Q: What surface of the target does the binder cover?

A: The target is a HEAT repeat-containing protein from Streptomyces. The binder covers a largely hydrophobic helical face edged with charged residues, along with neighboring strands and loops. All structures and outcomes here come from computation, not from laboratory measurement.

Q: The target's sequence is: MGIKPSVQLARMQTFAWDRNWDITGATREDESPTRFSWVTIGGGTGIVYLEDPYIGVNYAVITGDSVDPVAEDIRSALDCWTFEEAVSQATGSPDRDAKIRGIYIGALSASAAERDRLVSTFQRLAGDSDADIRHALLVGIGYVGPDVRLRHIAEGLCDNDPDDEVRRDAELLLEGLGRLEQ

The starting design, a three-helix minibinder of 69 residues, is: MKRRLLLAAFSLGIVLVNSDVSEETLDGLIEFAEKLAEESDDDDAEEIKKIIEQLKKIKEEQEEKAARR

Co-folded model of the target and the binder:
């Protein structure tokens, strides 16, 4: 789930402390990306918070038993991106950089229930006239990880995209996704 | 545009958020990132090498834990 810049690490740490989550990992002060991980009381749910300097998006990944209740608690208390905001930005912004951020935030914020809409949005963006948007789409697909329908989009770009660099980047992405699927 | 760097970046992100990445997968991602560095300009290659070092550090930590069992 995408986290808005107003939250920052300090608010995330305070939120976790208020709920007595146990720290399971932290990045050293001189290392990047900034990463903190916790487990809820009882150990049933894991939370990893990452400040990704490469795509310029902060996000939390929630795993284990009570994913939806923990996600809702975070959304109710902290400034989070919604999937709807991400789609609106990716498809409707006149600003290239805002569209690119919308792609990354969409990839990171789509719930299981929103996956069909993520695929439909990415299918539409695969036809964008701007090669930089189509490249950002490949990066977003990588951040989602293995998905058959998103892989098919990347395969289409690999085989048919008019831009030589987009075709090469799609080929490399497919190789990387193949390494994850082993 | 930092195209190849961002392809390496998603690999690191996935490894950092998943506690149970296999050694085989981690080896494959290191090889993938090394390939990306070879195909990148000097500035991107420098940043990708930092990602490779982080992936290798994570691999060493996993090996260290496995050896203690």
């Amino acid at each position: 789930m995408g986290i808005k810049p107003s939250v920052q690490l300090a608010r995330m740490q305070t939120f976790a402390w208020d709920r007595n989550w146990d720290i399971t990992g932290a990045t050293r002060e001189d290392e990047s990306p900034t990463r903190f991980s916790w487990v809820t009381i009882g150990g049933g749910t894991g939370i990893v918070y990452l400040e990704d300097p490469y795509i310029g998006v902060n996000y939390a990944v929630i795993t284990g038993d009570s994913v939806d209740p923990v996600a809702e608690d975070i959304r109710s208390a902290l400034d989070c991106w919604t999937f709807e905001e991400a789609v609106s930005q990716a498809t409707g912004s006149p600003d290239r950089d805002a569209k690119i951020r919308g792609i990354y935030i969409g990839a990171l914020s789509a719930s299981a229930a929103e996956r069909d809409r993520l695929v439909s949005t990415f299918q539409r963006l695969a036809g964008d006239s701007d090669a930089d948007i189509r490249h950002a789409l490949l990066v977003g697909i990588g951040y989602v990880g293995p998905d058959v329908r998103l892989r098919h989009i990347a395969e289409g770009l690999c085989d048919n995209d008019p831009d030589d660099e987009v075709r090469r980047d799609a080929e490399l992405l497919l190789e990387g996704l193949g390494r994850l699927e082993q | 545009m930092k195209r190849r760097l961002l392809l390496a970046a998603f690999s690191l992100g996935i490894v950092l958020v998943n506690s149970d990445v296999s050694e085989e997968t981690l080896d494959g991602l290191i090889e993938f990132a090394e390939k990306l560095a070879e195909e990148s300009d000097d500035d991107d290659a420098e940043e990708i090498k930092k990602i490779i070092e982080q992936l290798k550090k994570i691999k060493e930590e996993q090996e260290e834990k496995a050896a203690r069992r």

The first candidate carries L7V, in binder helix 1. What does it do?

A: L7 rests against the target's D169. With valine, the modelled interface deteriorates sharply. V7 still touches D169, but binder R4 loses its salt bridge to target E165 and its contact with L172. A shorter, beta-branched residue may seat the helix less well, though the contacts hardly explain so large a loss.

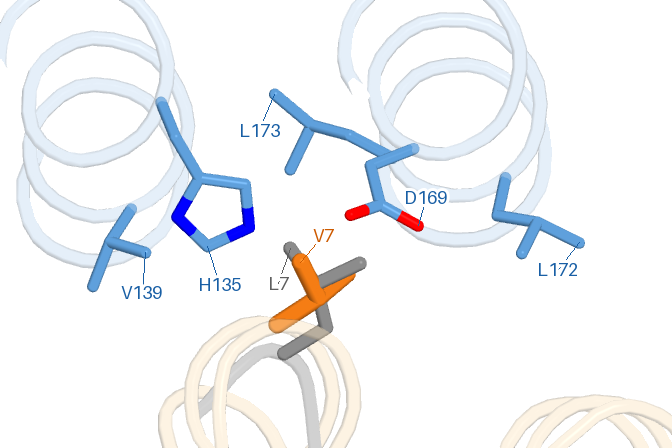
L7V near target D169, L172 and L173, with the old side chain gray, the new one orange and target residues blue. In every panel, a dashed line is a polar contact in that particular model; some don't hold up in repeat predictions, and the text doesn't count them.

Q: What about L16F, further along that helix?

A: L16 lies against target P33, R35 and L50, with a backbone hydrogen bond to R35. The mutation is predicted to diminish binding greatly. Phenylalanine keeps all those contacts, while binder L12 loses touch with P33. The ring may be too bulky to fit without shifting its neighbors. The starting design remains the incumbent, the best so far.

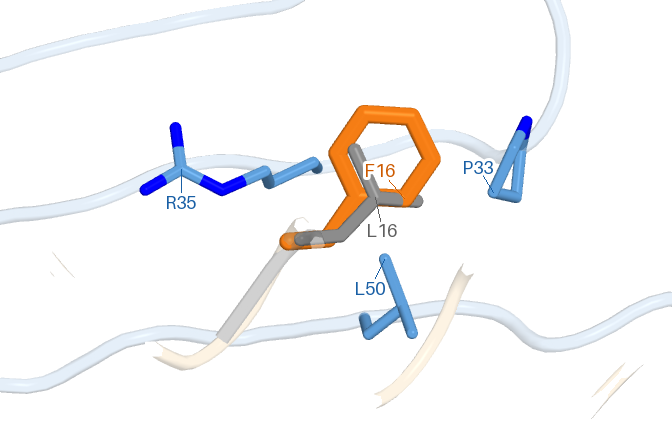
L16F beside target P33, R35 and L50.

Q: And G13H?

A: G13, also in helix 1, only grazes target L50 and Y59. Here the modelled interface improves, and this candidate becomes the incumbent. Histidine packs against target Y59 and Y143, and hydrogen-bonds to Y59 and the backbone of Y143. It probably fills space that glycine leaves empty, with a ring that suits aromatic neighbors and satisfies polar groups too.

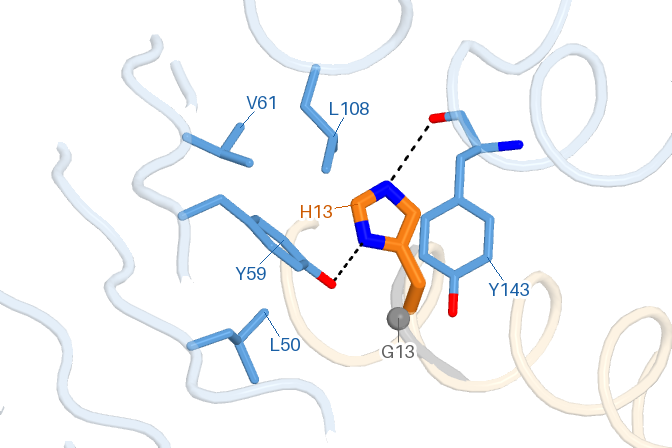
G13H among target L50, Y59 and Y143.

Q: With H13 in place, how does F10R fare?

A: F10, in the middle of helix 1, contacts target G142, Y143, L173, G176 and L177. Arginine is computed to be unfavorable, so F10 stays. R10 touches only G142, hydrogen-bonding to its backbone. One hydrogen bond probably cannot pay for putting a charge in such a nonpolar patch.

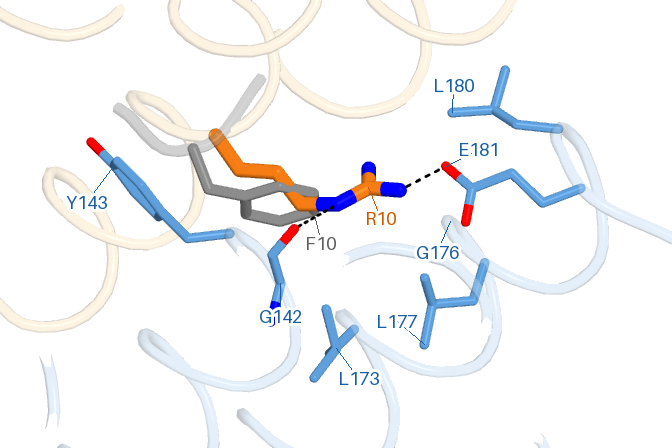
F10R with target G142, Y143, L173, G176 and L177.

Q: What does E24V do in helix 2?

A: E24 leans on Q182, the target's C-terminal residue. Predicted binding is essentially unchanged, and the incumbent stands. Valine scarcely reaches Q182, suggesting that this peripheral contact contributes little.

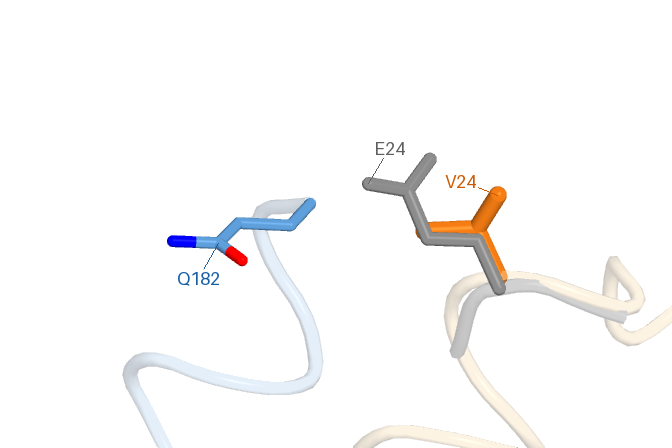
E24V next to target Q182.

Q: And Q54K, in helix 3?

A: Binder Q54 hydrogen-bonds to the backbone of target S32, in a loop. The mutation is computed to be neutral and is not kept. Lysine, also a hydrogen-bond donor, preserves that bond and adds a contact with target P33, apparently of little value.

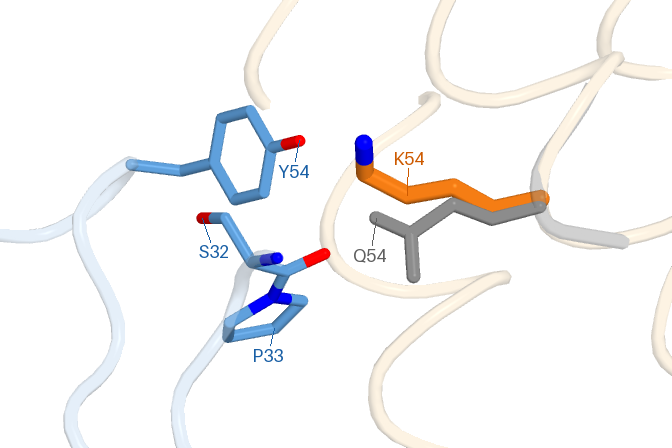
Q54K near target S32 and P33.

Q: R4K swaps one positive residue for another. What follows?

A: R4 forms salt bridges with target E165 and D169 and touches L172, while lying near the like-charged R168. The modelled interface holds steady, and R4 stays. Lysine retains D169 and L172 but gives up E165. It also avoids R168, which may offset the lost bridge.

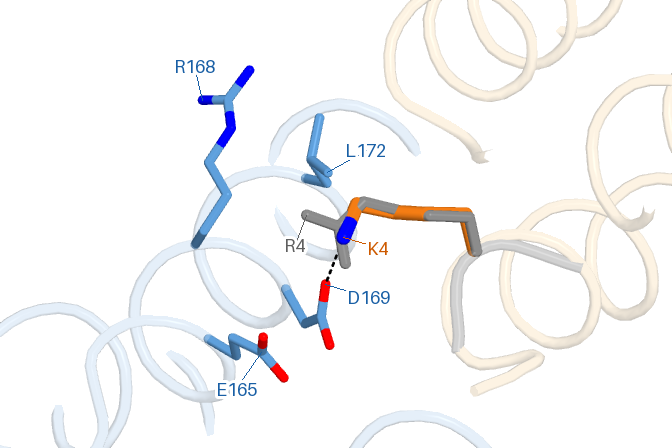
R4K with target E165, R168, D169 and L172.

Q: What happens when E31K reverses a charge in helix 2?

A: Binder E31 makes a salt bridge with target R179. The reversal has no clear effect on predicted binding, leaving the incumbent in place. Lysine has almost no contact with R179, and binder G28 loses its backbone hydrogen bond to that residue. These interactions may be worth little because water competes for them at the rim.

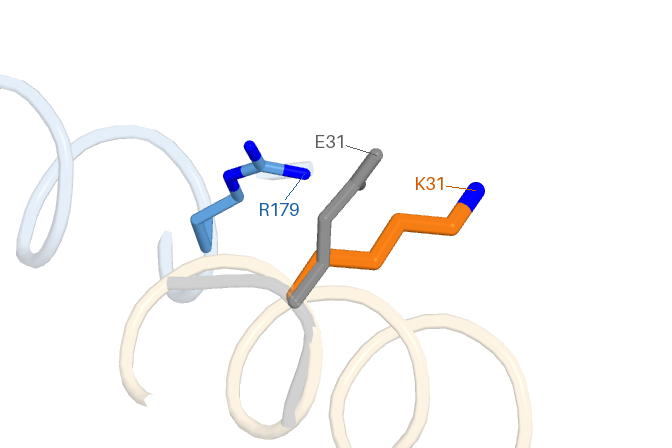
E31K beside target R179.

Q: How about L5I?

A: L5, early in helix 1, sits against target Y54. Isoleucine is computed to be neither favorable nor unfavorable, and is not adopted. It touches the same tyrosine, so either hydrophobic shape seems to serve.

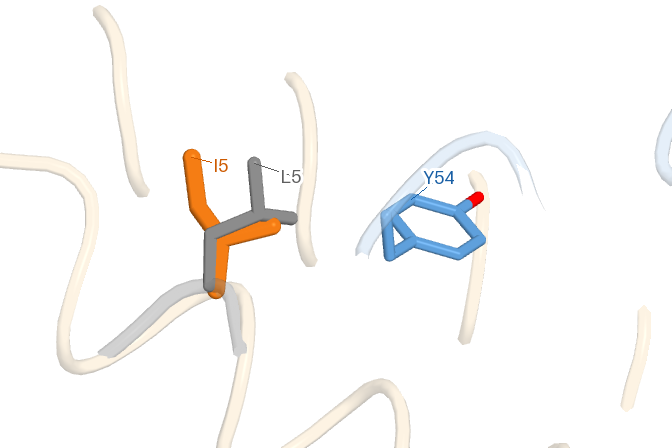
L5I against target Y54.

Q: And K35R, in helix 2?

A: Binder K35 packs against target E175 and forms a salt bridge with it, close to the positive R168. The modelled interface is much the same, so lysine remains. Arginine reproduces both the attraction and the nearby like charge, which probably explains the tie.

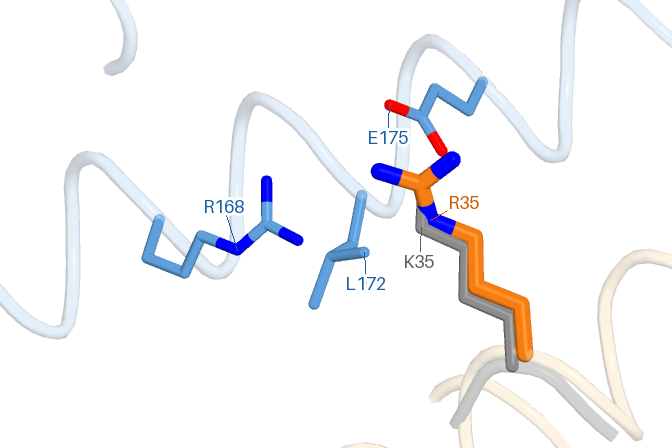
K35R near target R168, L172 and E175.

Q: Back at binder position 54, what does Q54E do?

A: The incumbent's glutamine donates a hydrogen bond to the backbone of target S32. Predicted binding barely moves, and glutamine stays. Glutamate loses that bond and sits near the negative target E31, which also loses its salt bridge to binder K57. Tolerance of both lysine and glutamate suggests that this loop contact matters little.

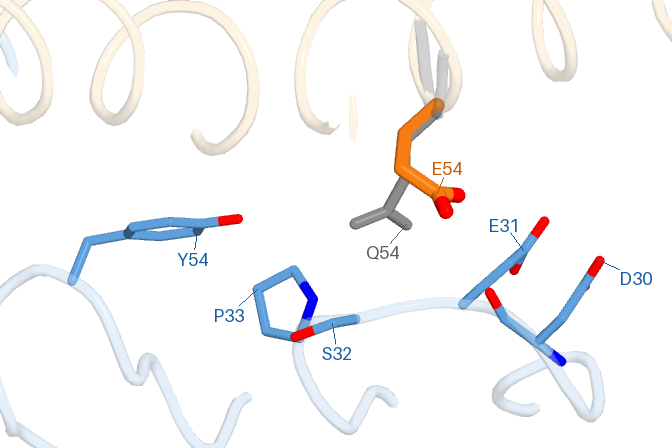
Q54E beside target E31, S32 and P33.

Q: What comes of R3W?

A: R3, at the start of helix 1, touches target H135 and D169 and forms a salt bridge with the latter. Tryptophan is predicted to boost binding, and the new incumbent carries both W3 and H13. The indole spreads over target D132, H135, A136 and V139 and hydrogen-bonds to H135. That broad packing, with a polar anchor, probably outweighs the lost salt bridge.

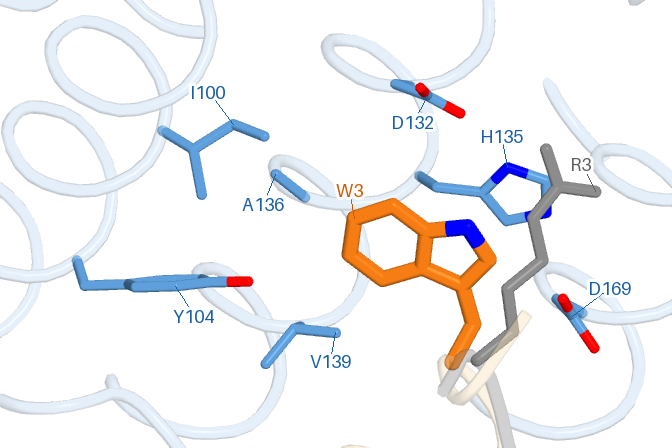
R3W among target D132, H135, A136, V139 and D169.

Q: On that background, what does F10A do?

A: F10 still spans target G142, Y143, L173, G176 and L177. The modelled interface is about as good with alanine, though F10 is retained. A10 touches only G142 and Y143, so the ring's wider contacts seem dispensable. This suggests that arginine's trouble is its charge or fit, more than the missing ring, although the two mutations are made in different incumbents.

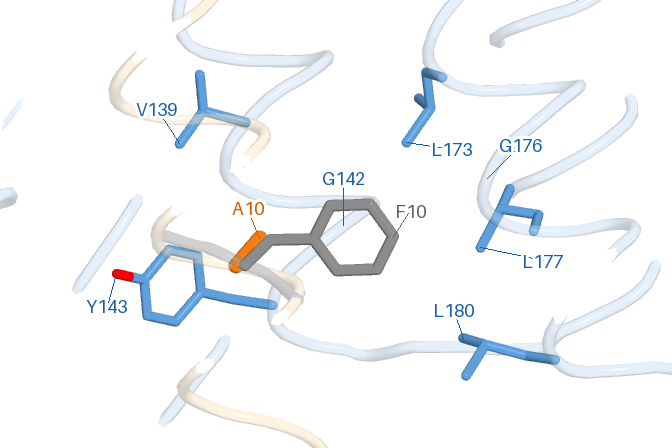
F10A with target G142, Y143, L173, G176 and L177.

Q: What about K57R, in helix 3?

A: K57 forms a salt bridge with target E31. The mutation is computed to be neutral, and the incumbent is unchanged. Arginine keeps the bridge and reaches target R28, where added packing and charge repulsion may cancel.

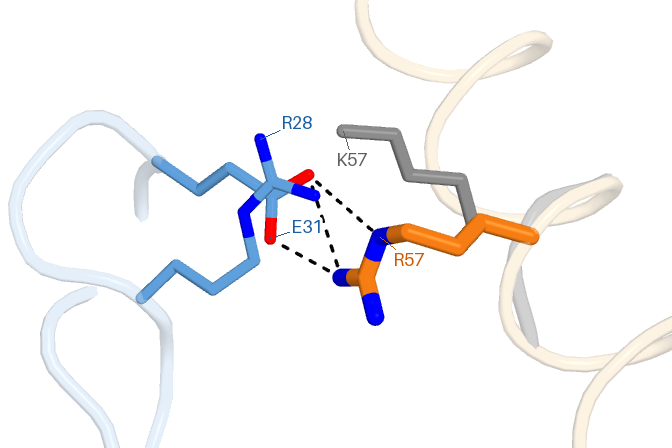
K57R near target R28 and E31.

Q: And W3L?

A: W3 covers target D132, H135, A136 and V139, with its hydrogen bond to H135. Leucine is predicted to diminish binding, so tryptophan stays. L3 touches only H135 and D169, much as arginine does, and cannot make the hydrogen bond. Hydrophobicity alone therefore seems insufficient, with the indole's breadth and polar NH the likely advantages.

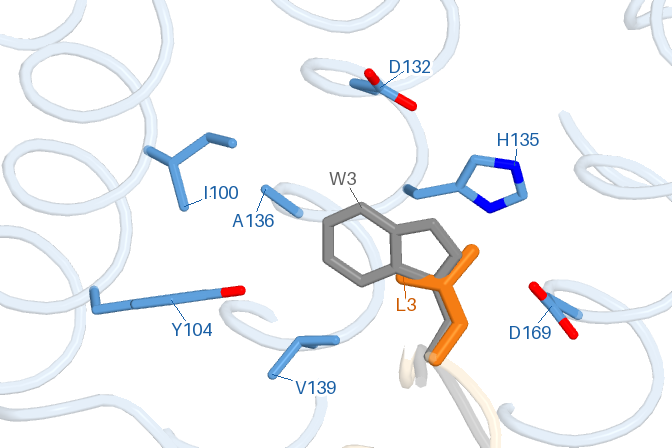
W3L among target D132, H135, A136, V139 and D169.

Q: Which design is best overall?

A: The one carrying G13H and R3W. Its modelled interface improves on the start and is predicted with confidence.

Its sequence is: MKWRLLLAAFSLHIVLVNSDVSEETLDGLIEFAEKLAEESDDDDAEEIKKIIEQLKKIKEEQEEKAARR

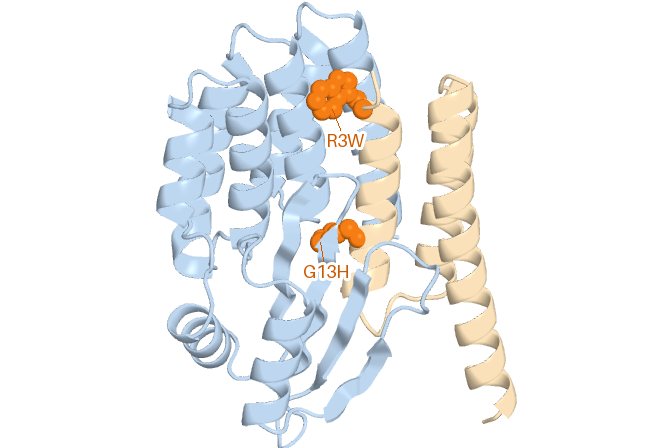
The final complex, with the target pale blue, the binder pale orange and the mutated side chains W3 and H13 as orange spheres.

Q: What does this target want from a binder?

A: The predictions favor careful fit along binder helix 1. Position 3 does best with tryptophan, lying across target D132, H135, A136 and V139. Position 13 benefits from histidine, which both packs and hydrogen-bonds at target Y59 and Y143. Positions 7 and 16 favor leucine: valine at 7 and phenylalanine at 16 look conservative, yet bring the largest predicted losses. Position 10 accepts a nonpolar residue, large or small, but arginine there is best avoided.

The rim is more forgiving. Similar side chains are tolerated at binder positions 4, 5, 35 and 57, as are changes of charge at 24, 31 and 54. The predictions favor filling space beside helix 1 with well-matched rings over adjusting these outer contacts.